The surface we want to cover is largely hydrophobic: a spread of leucines, valines, isoleucines and aromatic rings, contributed by helices, strands and loops, with some polar and charged side chains among them. It belongs to the putative subunit F of a V-type ATPase from Treponema.

Here is the target: MRLGCHQVTYCIIGEQELVLGFSLVGVHGFVVHSPEEAARAFSQVTRPPSGDRPAQVLILTQRAMSYLREEVRAWQMQGELPFVVEVPALHEQGNVRTSLRESIRQVIGAKV

And here is our starting design, a three-helix minibinder of 84 residues: NKKEEIEEIIKALEKLEKIIAKMRDEEAKKMLKEMRESIKKGAKKIAESDLSDEELSIGIEVLKQLLIILTTLILEAKKEEKNS

The predicted pose of the binder on its target:
Amino acid sequence: MRLGCHQVTYCIIGEQELVLGFSLVGVHGFVVHSPEEAARAFSQVTRPPSGDRPAQVLILTQRAMSYLREEVRAWQMQGELPFVVEVPALHEQGNVRTSLRESIRQVIGAKV
Amino acid sequence: NKKEEIEEIIKALEKLEKIIAKMRDEEAKKMLKEMRESIKKGAKKIAESDLSDEELSIGIEVLKQLLIILTTLILEAKKEEKNS
Repeated sequence: MRLGCHQVTYCIIGEQELVLGFSLVGVHGFVVHSPEEAARAFSQVTRPPSGDRPAQVLILTQRAMSYLREEVRAWQMQGELPFVVEVPALHEQGNVRTSLRESIRQVIGAKV
Repeated sequence: NKKEEIEEIIKALEKLEKIIAKMRDEEAKKMLKEMRESIKKGAKKIAESDLSDEELSIGIEVLKQLLIILTTLILEAKKEEKNS
């Protein structure tokens, strides 16, 4: 175990089902069930206590975002890492993301 | 067909590597390279794991979400380079 030097590229905060899904691909995070738990997790990710390098991207589920909307808004105005992004529930239809998927296709040249 | 979906994700990551390599902002480039490598490791992990079809489907969907996030950040970084 490497103490205090381990880099974390992605981190997720959300409900258990989604956090477990992300763990399948090696993205770790915090399972939260309340605004208080979400605020503590958010603070640990954005201001790690041991001087660890913060995550580069913080992924929030829709439920986690509902707990953290004001904290996220304030954080994003500062322009610091991590970048905060919201993801929909897994297995949902992708119609909200149709224009984003087309933009990705233009950059990559393949269907995603 | 899950194997084919994982290969498509890996191909997309190879294309993104070329785009990242051409960026001028060295700090952003380093960050985006690390993010790309993390997704690649995740893809290899699920491809090499003894996962059920349901678990593999979930893992592939998560990888697609991570790919969308990475591409969005690359586009934003390229936009900032044009505006600076």

Every structure and binding effect that follows is predicted by computation; none has been measured at the bench. The edits are always to the binder, and each trial is compared with the running best.

## Trial 1: Q65N

We begin in helix 3 with Q65N, which is predicted to be deleterious. The glutamine only grazes target V87, P88 and R97, while the shorter asparagine makes a hydrogen bond to R97. But over in helix 2, binder M35 and I39 lose packing against target T9, V57 and Y10, which may outweigh the gain. We keep the starting design.

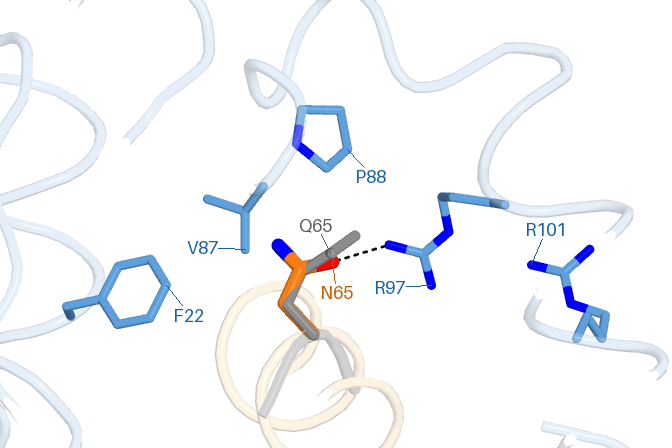
Q65N, with the old side chain in gray, the new one in orange, and target residues including V87, P88 and R97 in blue. The close-ups each come from a single predicted structure, whose polar contacts are dashed; the text counts only contacts that most of the models share.

## Trial 2: K45R

In helix 2, K45R is predicted to be beneficial. Lysine hydrogen-bonds to the backbone of target S23 and lies against L24 and V25. Arginine moves the contacts along by one residue, bonding to the L24 backbone and resting on V25 and G26. Its longer reach may suit this helix end better. This becomes the running best.

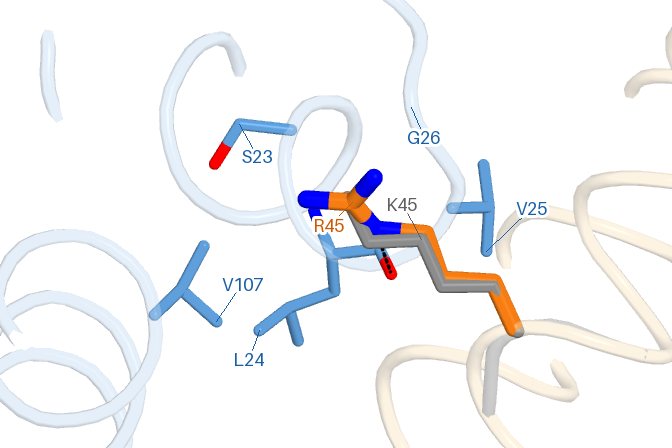
K45R beside target S23, L24, V25 and G26.

## Trial 3: I58S and L73Y

Together, I58S and L73Y are predicted to be strongly deleterious. Beforehand, binder I58 covers target G21 and L24, and L73 just reaches target V57. The variant has no reliable bound arrangement, so we can only infer that serine gives up useful hydrophobic contact, that tyrosine is too bulky, or both. Neither is kept.

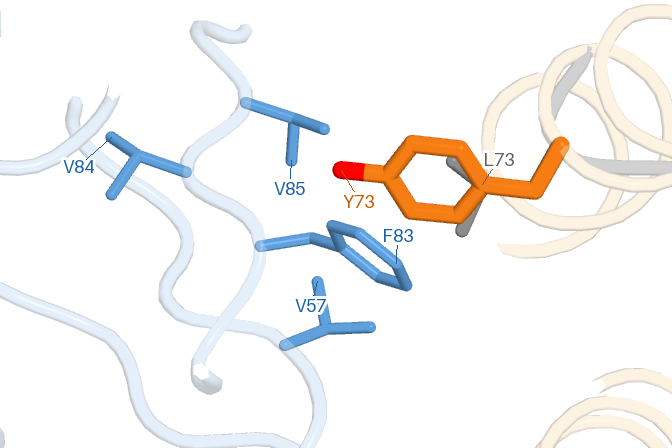
L73Y near target V57, F83 and V85.

## Trial 4: M35Y and I69Y

The prediction for M35Y with I69Y is also strongly deleterious. Binder M35 sits against target T9, Y10 and V57, and binder I69 against the target's strand residues I59 and V85. With the tyrosines, the binder cannot be placed with confidence. Rigid rings may not fit here, though we cannot tell which edit matters more. We drop both.

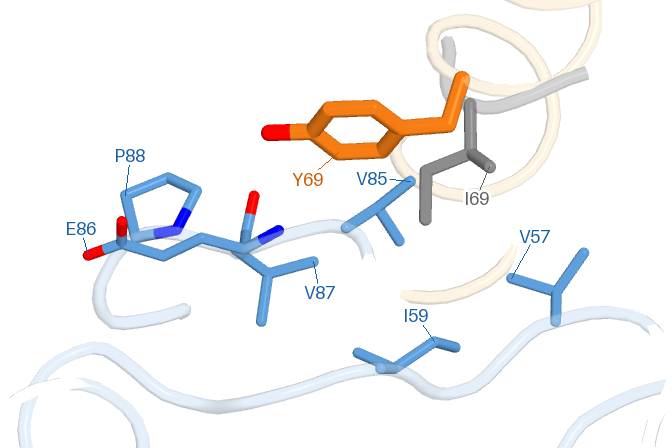
I69Y with target V57, I59 and V85.

## Trial 5: E55L

Next is E55L, in helix 3, predicted to be deleterious. Glutamate brushes target L24, and leucine does little more, brushing L24 and V107. Elsewhere, binder S38 gains a hydrogen bond to target Y10, but binder V62 loses target V25. The new hydrophobic side chain seems to find little to bury itself against, and E55 stays.

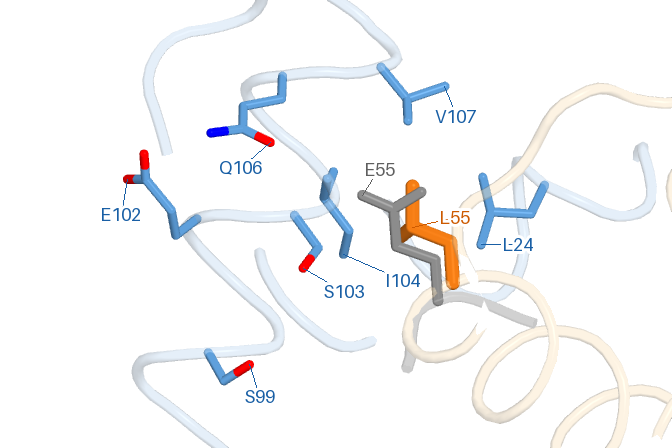
E55L with target L24 and V107.

## Trial 6: I19V

Removing one carbon in helix 1, I19V, is predicted to be beneficial. In the running best, I19 has no consistent target contact, whereas valine settles on target V107 and I108. Binder L67, T71 and I74 also pick up target L100, S103 and V107, respectively. Perhaps the smaller residue lets helices 1 and 3 close around this target helix. We carry V19 forward.

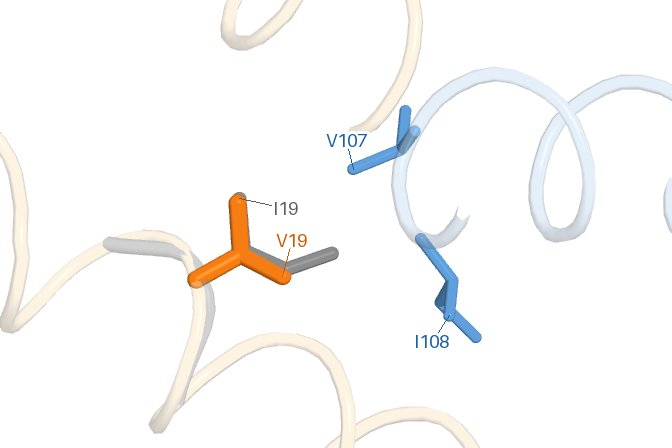
I19V beside target V107 and I108.

## Trial 7: L16H and G59P

Combining L16H with G59P is predicted to be severely deleterious. Histidine loses the leucine's contact with target V107. Proline does rest on target L24, but the binder shifts, and its V19, R45 and E5 lose contacts with target V107, V25 and R97, respectively. Proline may distort helix 3, and histidine may be too polar for its site. Both are discarded.

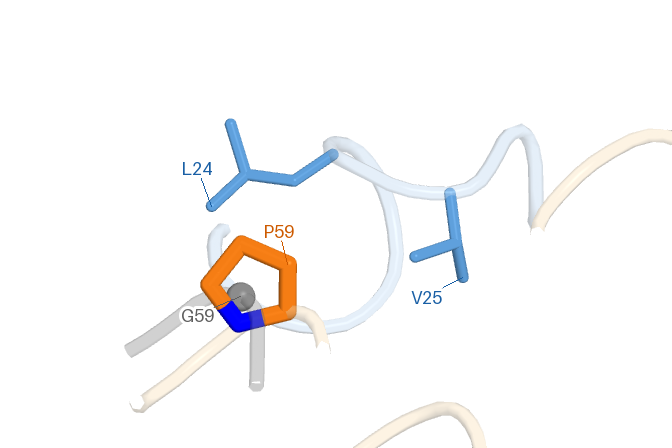
G59P beside target L24 and V25.

## Trial 8: E5Q and L66H

E5Q and L66H are, as a pair, predicted to be strongly deleterious. Binder E5 starts with a salt bridge to target R97, and binder L66 lies against target Y10 and F22. No trustworthy complex emerges for the variant. Removing the charge could contribute, as could placing a polar ring in a hydrophobic patch. The running best stands.

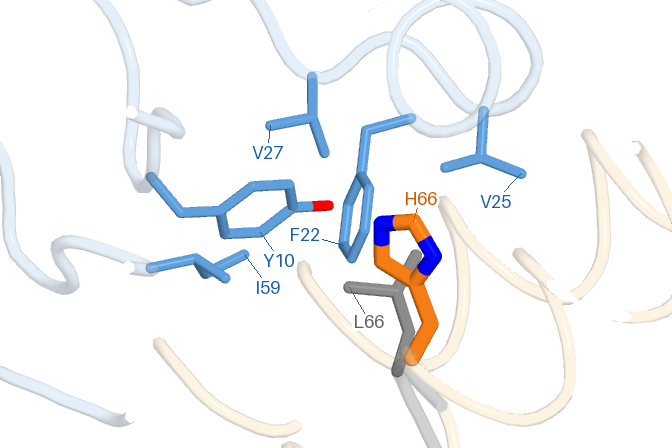
L66H among target Y10, F22, V25, V27 and I59.

## Trial 9: R45E and E81K

Two charge reversals, R45E and E81K, are predicted to be deleterious. Glutamate at 45 loses the arginine's packing on target V25 and G26, and it cannot donate a hydrogen bond to the L24 backbone. Position 81 has no regular target contact before or after, so 45 is the likelier cause, although it is not tested alone. We keep neither.

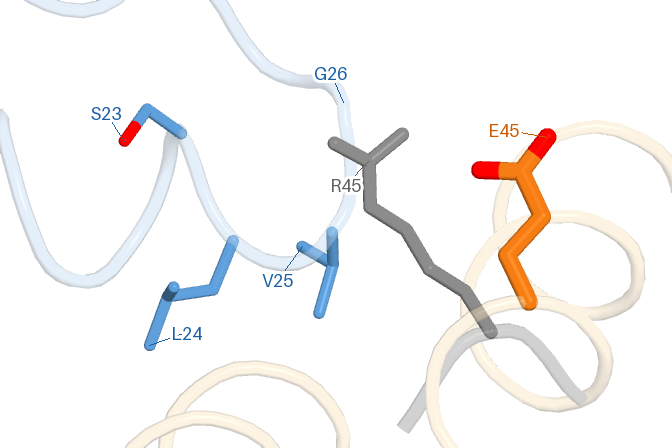
R45E with target S23, L24, V25 and G26.

## Trial 10: E8R and L51M

For E8R with L51M, the predicted effect is strongly deleterious. Methionine, in a binder loop, makes fuller contact with target L24 than leucine does. However, the salt bridges from binder E8 and E5 to target R97 both disappear, along with binder L67's contact with target L100. A positive charge near R97 is a plausible culprit. The pair is set aside.

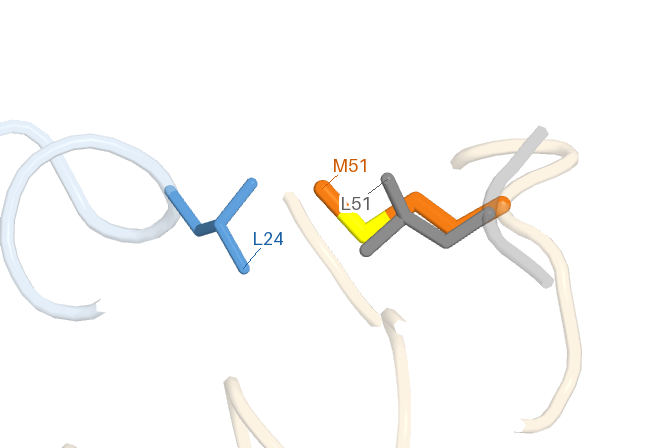
L51M beside target L24.

## Trial 11: K64T and L66F

K64T with L66F is predicted to be neutral. Threonine keeps the lysine's contacts with target V96 and L100 while removing a positive charge near R97. Phenylalanine keeps target Y10 and F22 and adds V27. Other contacts come and go, and the apparent gains don't explain the unchanged result. We stay with the running best.

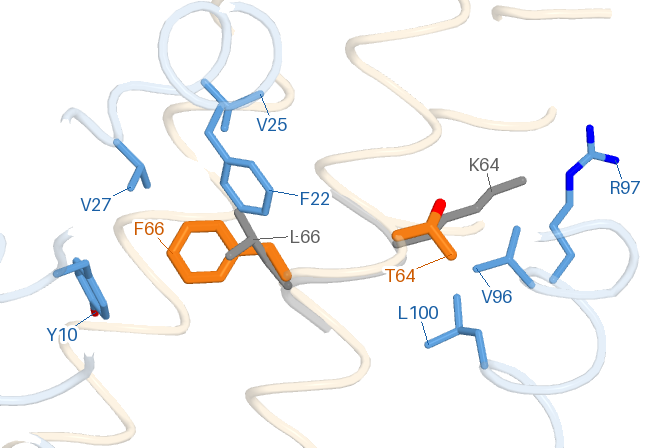
L66F and K64T with target Y10, F22, V27, V96, R97 and L100.

## Trial 12: M35Q and I58L

Now take M35Q with I58L, a pair predicted to be strongly beneficial. Methionine lies on target Y10 and V57; glutamine lies on T9 and Y10 and hydrogen-bonds to Q56. Leucine at 58 keeps target L24 and adds G21. In helix 2, binder M31 gains target L81, binder S38 gains T9, and binder E34 also bonds to Q56.

Glutamine may suit this partly polar spot because its stem can pack while its amide bonds. Still, we cannot divide the credit, and both edits enter the running best.

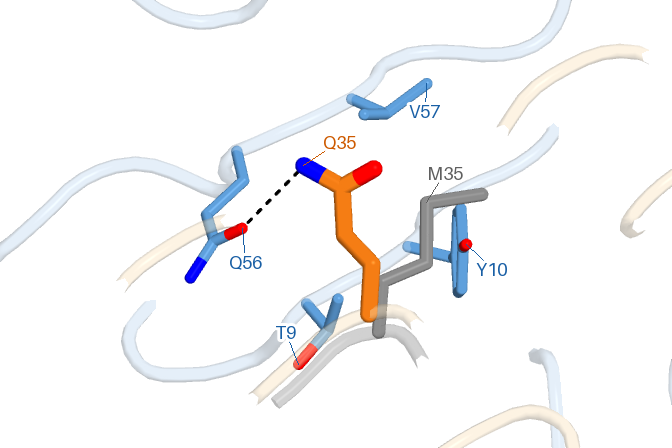
M35Q with target T9, Y10, Q56 and V57.

## Trial 13: S38A

One turn along helix 2, S38A is predicted to be neutral. Serine and alanine both sit against target T9 and Y10, which suggests that the hydroxyl adds little here. S38 remains.

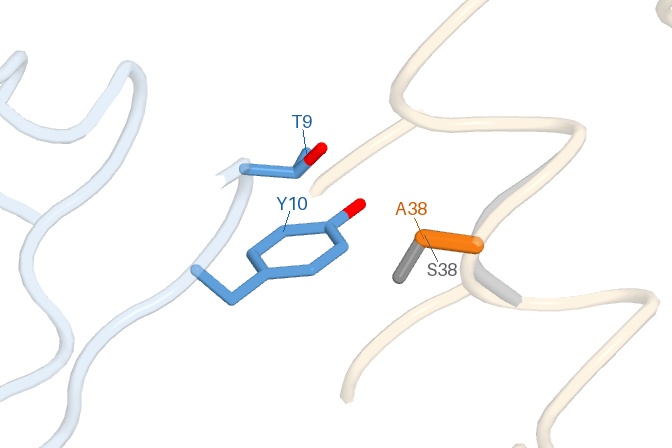
S38A beside target T9 and Y10.

## Trial 14: L73I

The prediction for L73I is neutral too. Either isomer touches target F83, so this hydrophobic contact appears indifferent to where the side chain branches. We retain leucine.

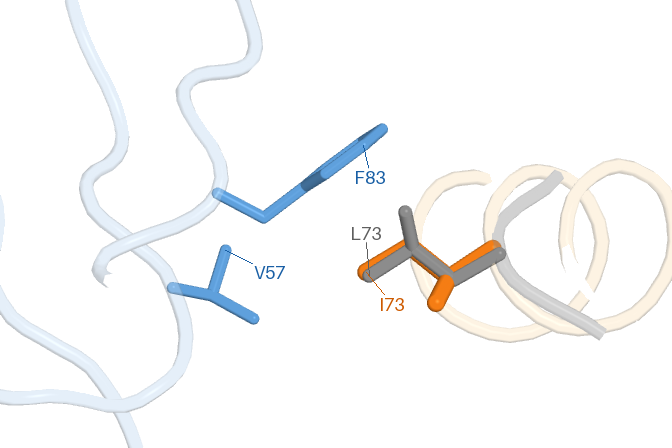
L73I near target V57 and F83.

## Trial 15: E5I and I74M

Made together, E5I and I74M are predicted to be neutral. Position 5 loses its salt bridge to target R97, while methionine at 74 preserves the contact with target V107. Unless the edits offset each other, that bridge is dispensable, which would point toward L66H as the trouble in trial 8. Neither edit is adopted.

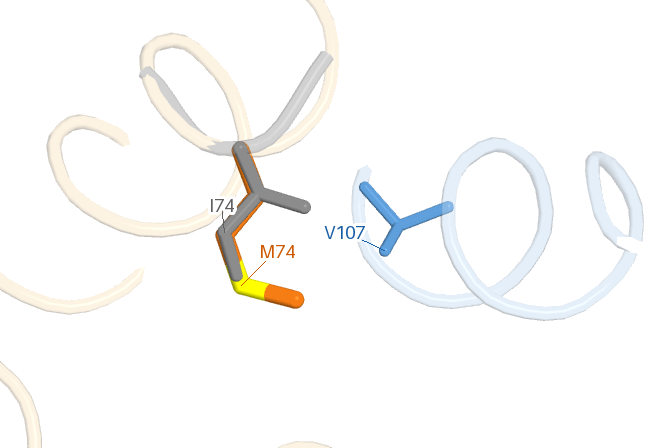
I74M beside target V107.

## Trial 16: I39A and G42L

I39A with G42L is predicted to be strongly deleterious. Binder I39 rests on target Y10, and binder G42 lies just within reach of target V25. The variant's placement is too uncertain to read contacts from. Alanine may leave a gap, and leucine may crowd a space that suits glycine. We leave both behind.

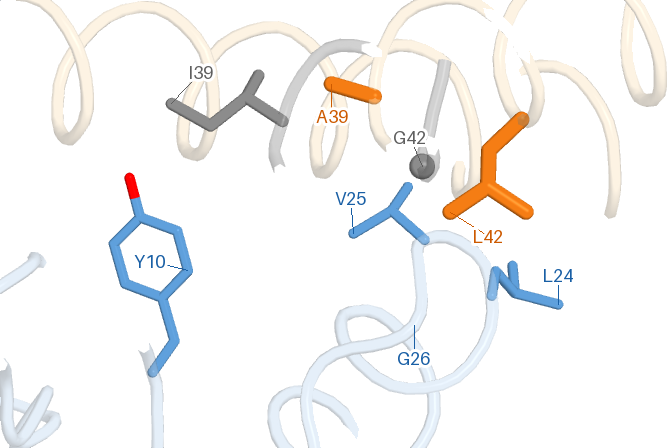
G42L and I39A with target Y10, L24, V25 and G26.

## Trial 17: V62M and K64L

In helix 3, V62M with K64L is predicted to be beneficial. Valine touches target G21 and F22, and the longer, flexible methionine extends to L18 and V25 as well. Leucine at 64 keeps target V96, gives up L100, and lies against R97 without the lysine's like charge. Binder E34 also gains a salt bridge to target R53, and binder Q65 meets target Q93. Fuller packing and less repulsion could both help, although removing that charge in trial 11 brings no net gain. We keep both edits.

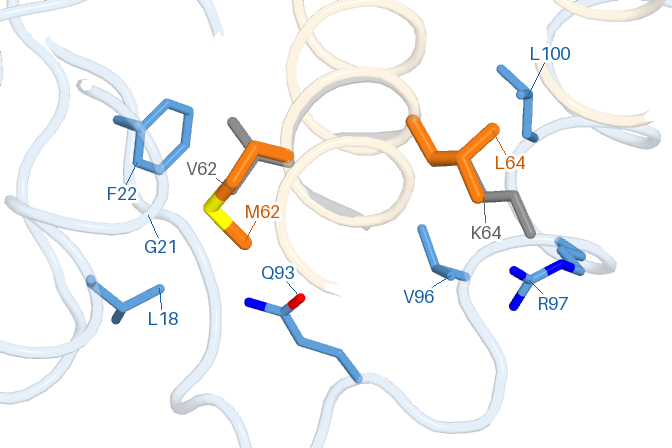
V62M and K64L with target L18, G21, F22, V96 and R97.

## What this target wants

The best design overall carries I19V, M35Q, K45R, I58L, V62M and K64L. It is predicted to be far better than the start, with a confidently modelled interface.

Here is its sequence: NKKEEIEEIIKALEKLEKVIAKMRDEEAKKMLKEQRESIKKGAKRIAESDLSDEELSLGIEMLLQLLIILTTLILEAKKEEKNS

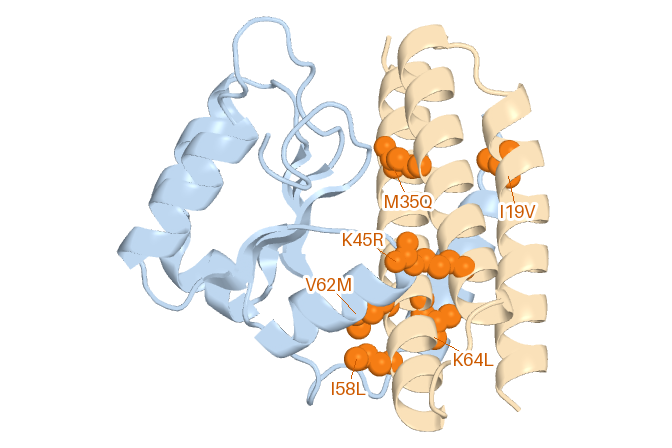
The whole final complex, with the target in pale blue, the binder in pale orange, and side chains that differ from the start as orange spheres.

So what do the predictions favor? First, well-fitted hydrophobic side chains along binder helix 3. L58 and M62 cover the target helix around G21, L66 meets target Y10 and F22, and I69 rests on the strands. On the target helix bearing V107, binder L16, T71, I74 and L75 share the work with position 19, where valine is favored over isoleucine.

Second, they favor polar partners where the target offers them: a long hydrogen-bond donor, arginine, at binder 45 near target V25 and G26, and binder Q35 and E34 facing target Q56 and R53. Near target R97, the favored design has acidic or uncharged residues. Remember that the edits at 35, 58, 62 and 64 are supported only in pairs. There is some freedom too: serine or alanine serves at 38, and leucine or isoleucine at 73.

Finally, the predictions argue against asparagine at binder 65 and leucine at 55. From paired edits, and so less certainly, they warn against bulky residues at 35, 42, 69 and 73, small ones at 39 and 58, histidine at 16 or 66, proline within helix 3, and reversed charges at 8 or 45. On this surface, the fit of a side chain appears to matter more than hydrophobicity alone.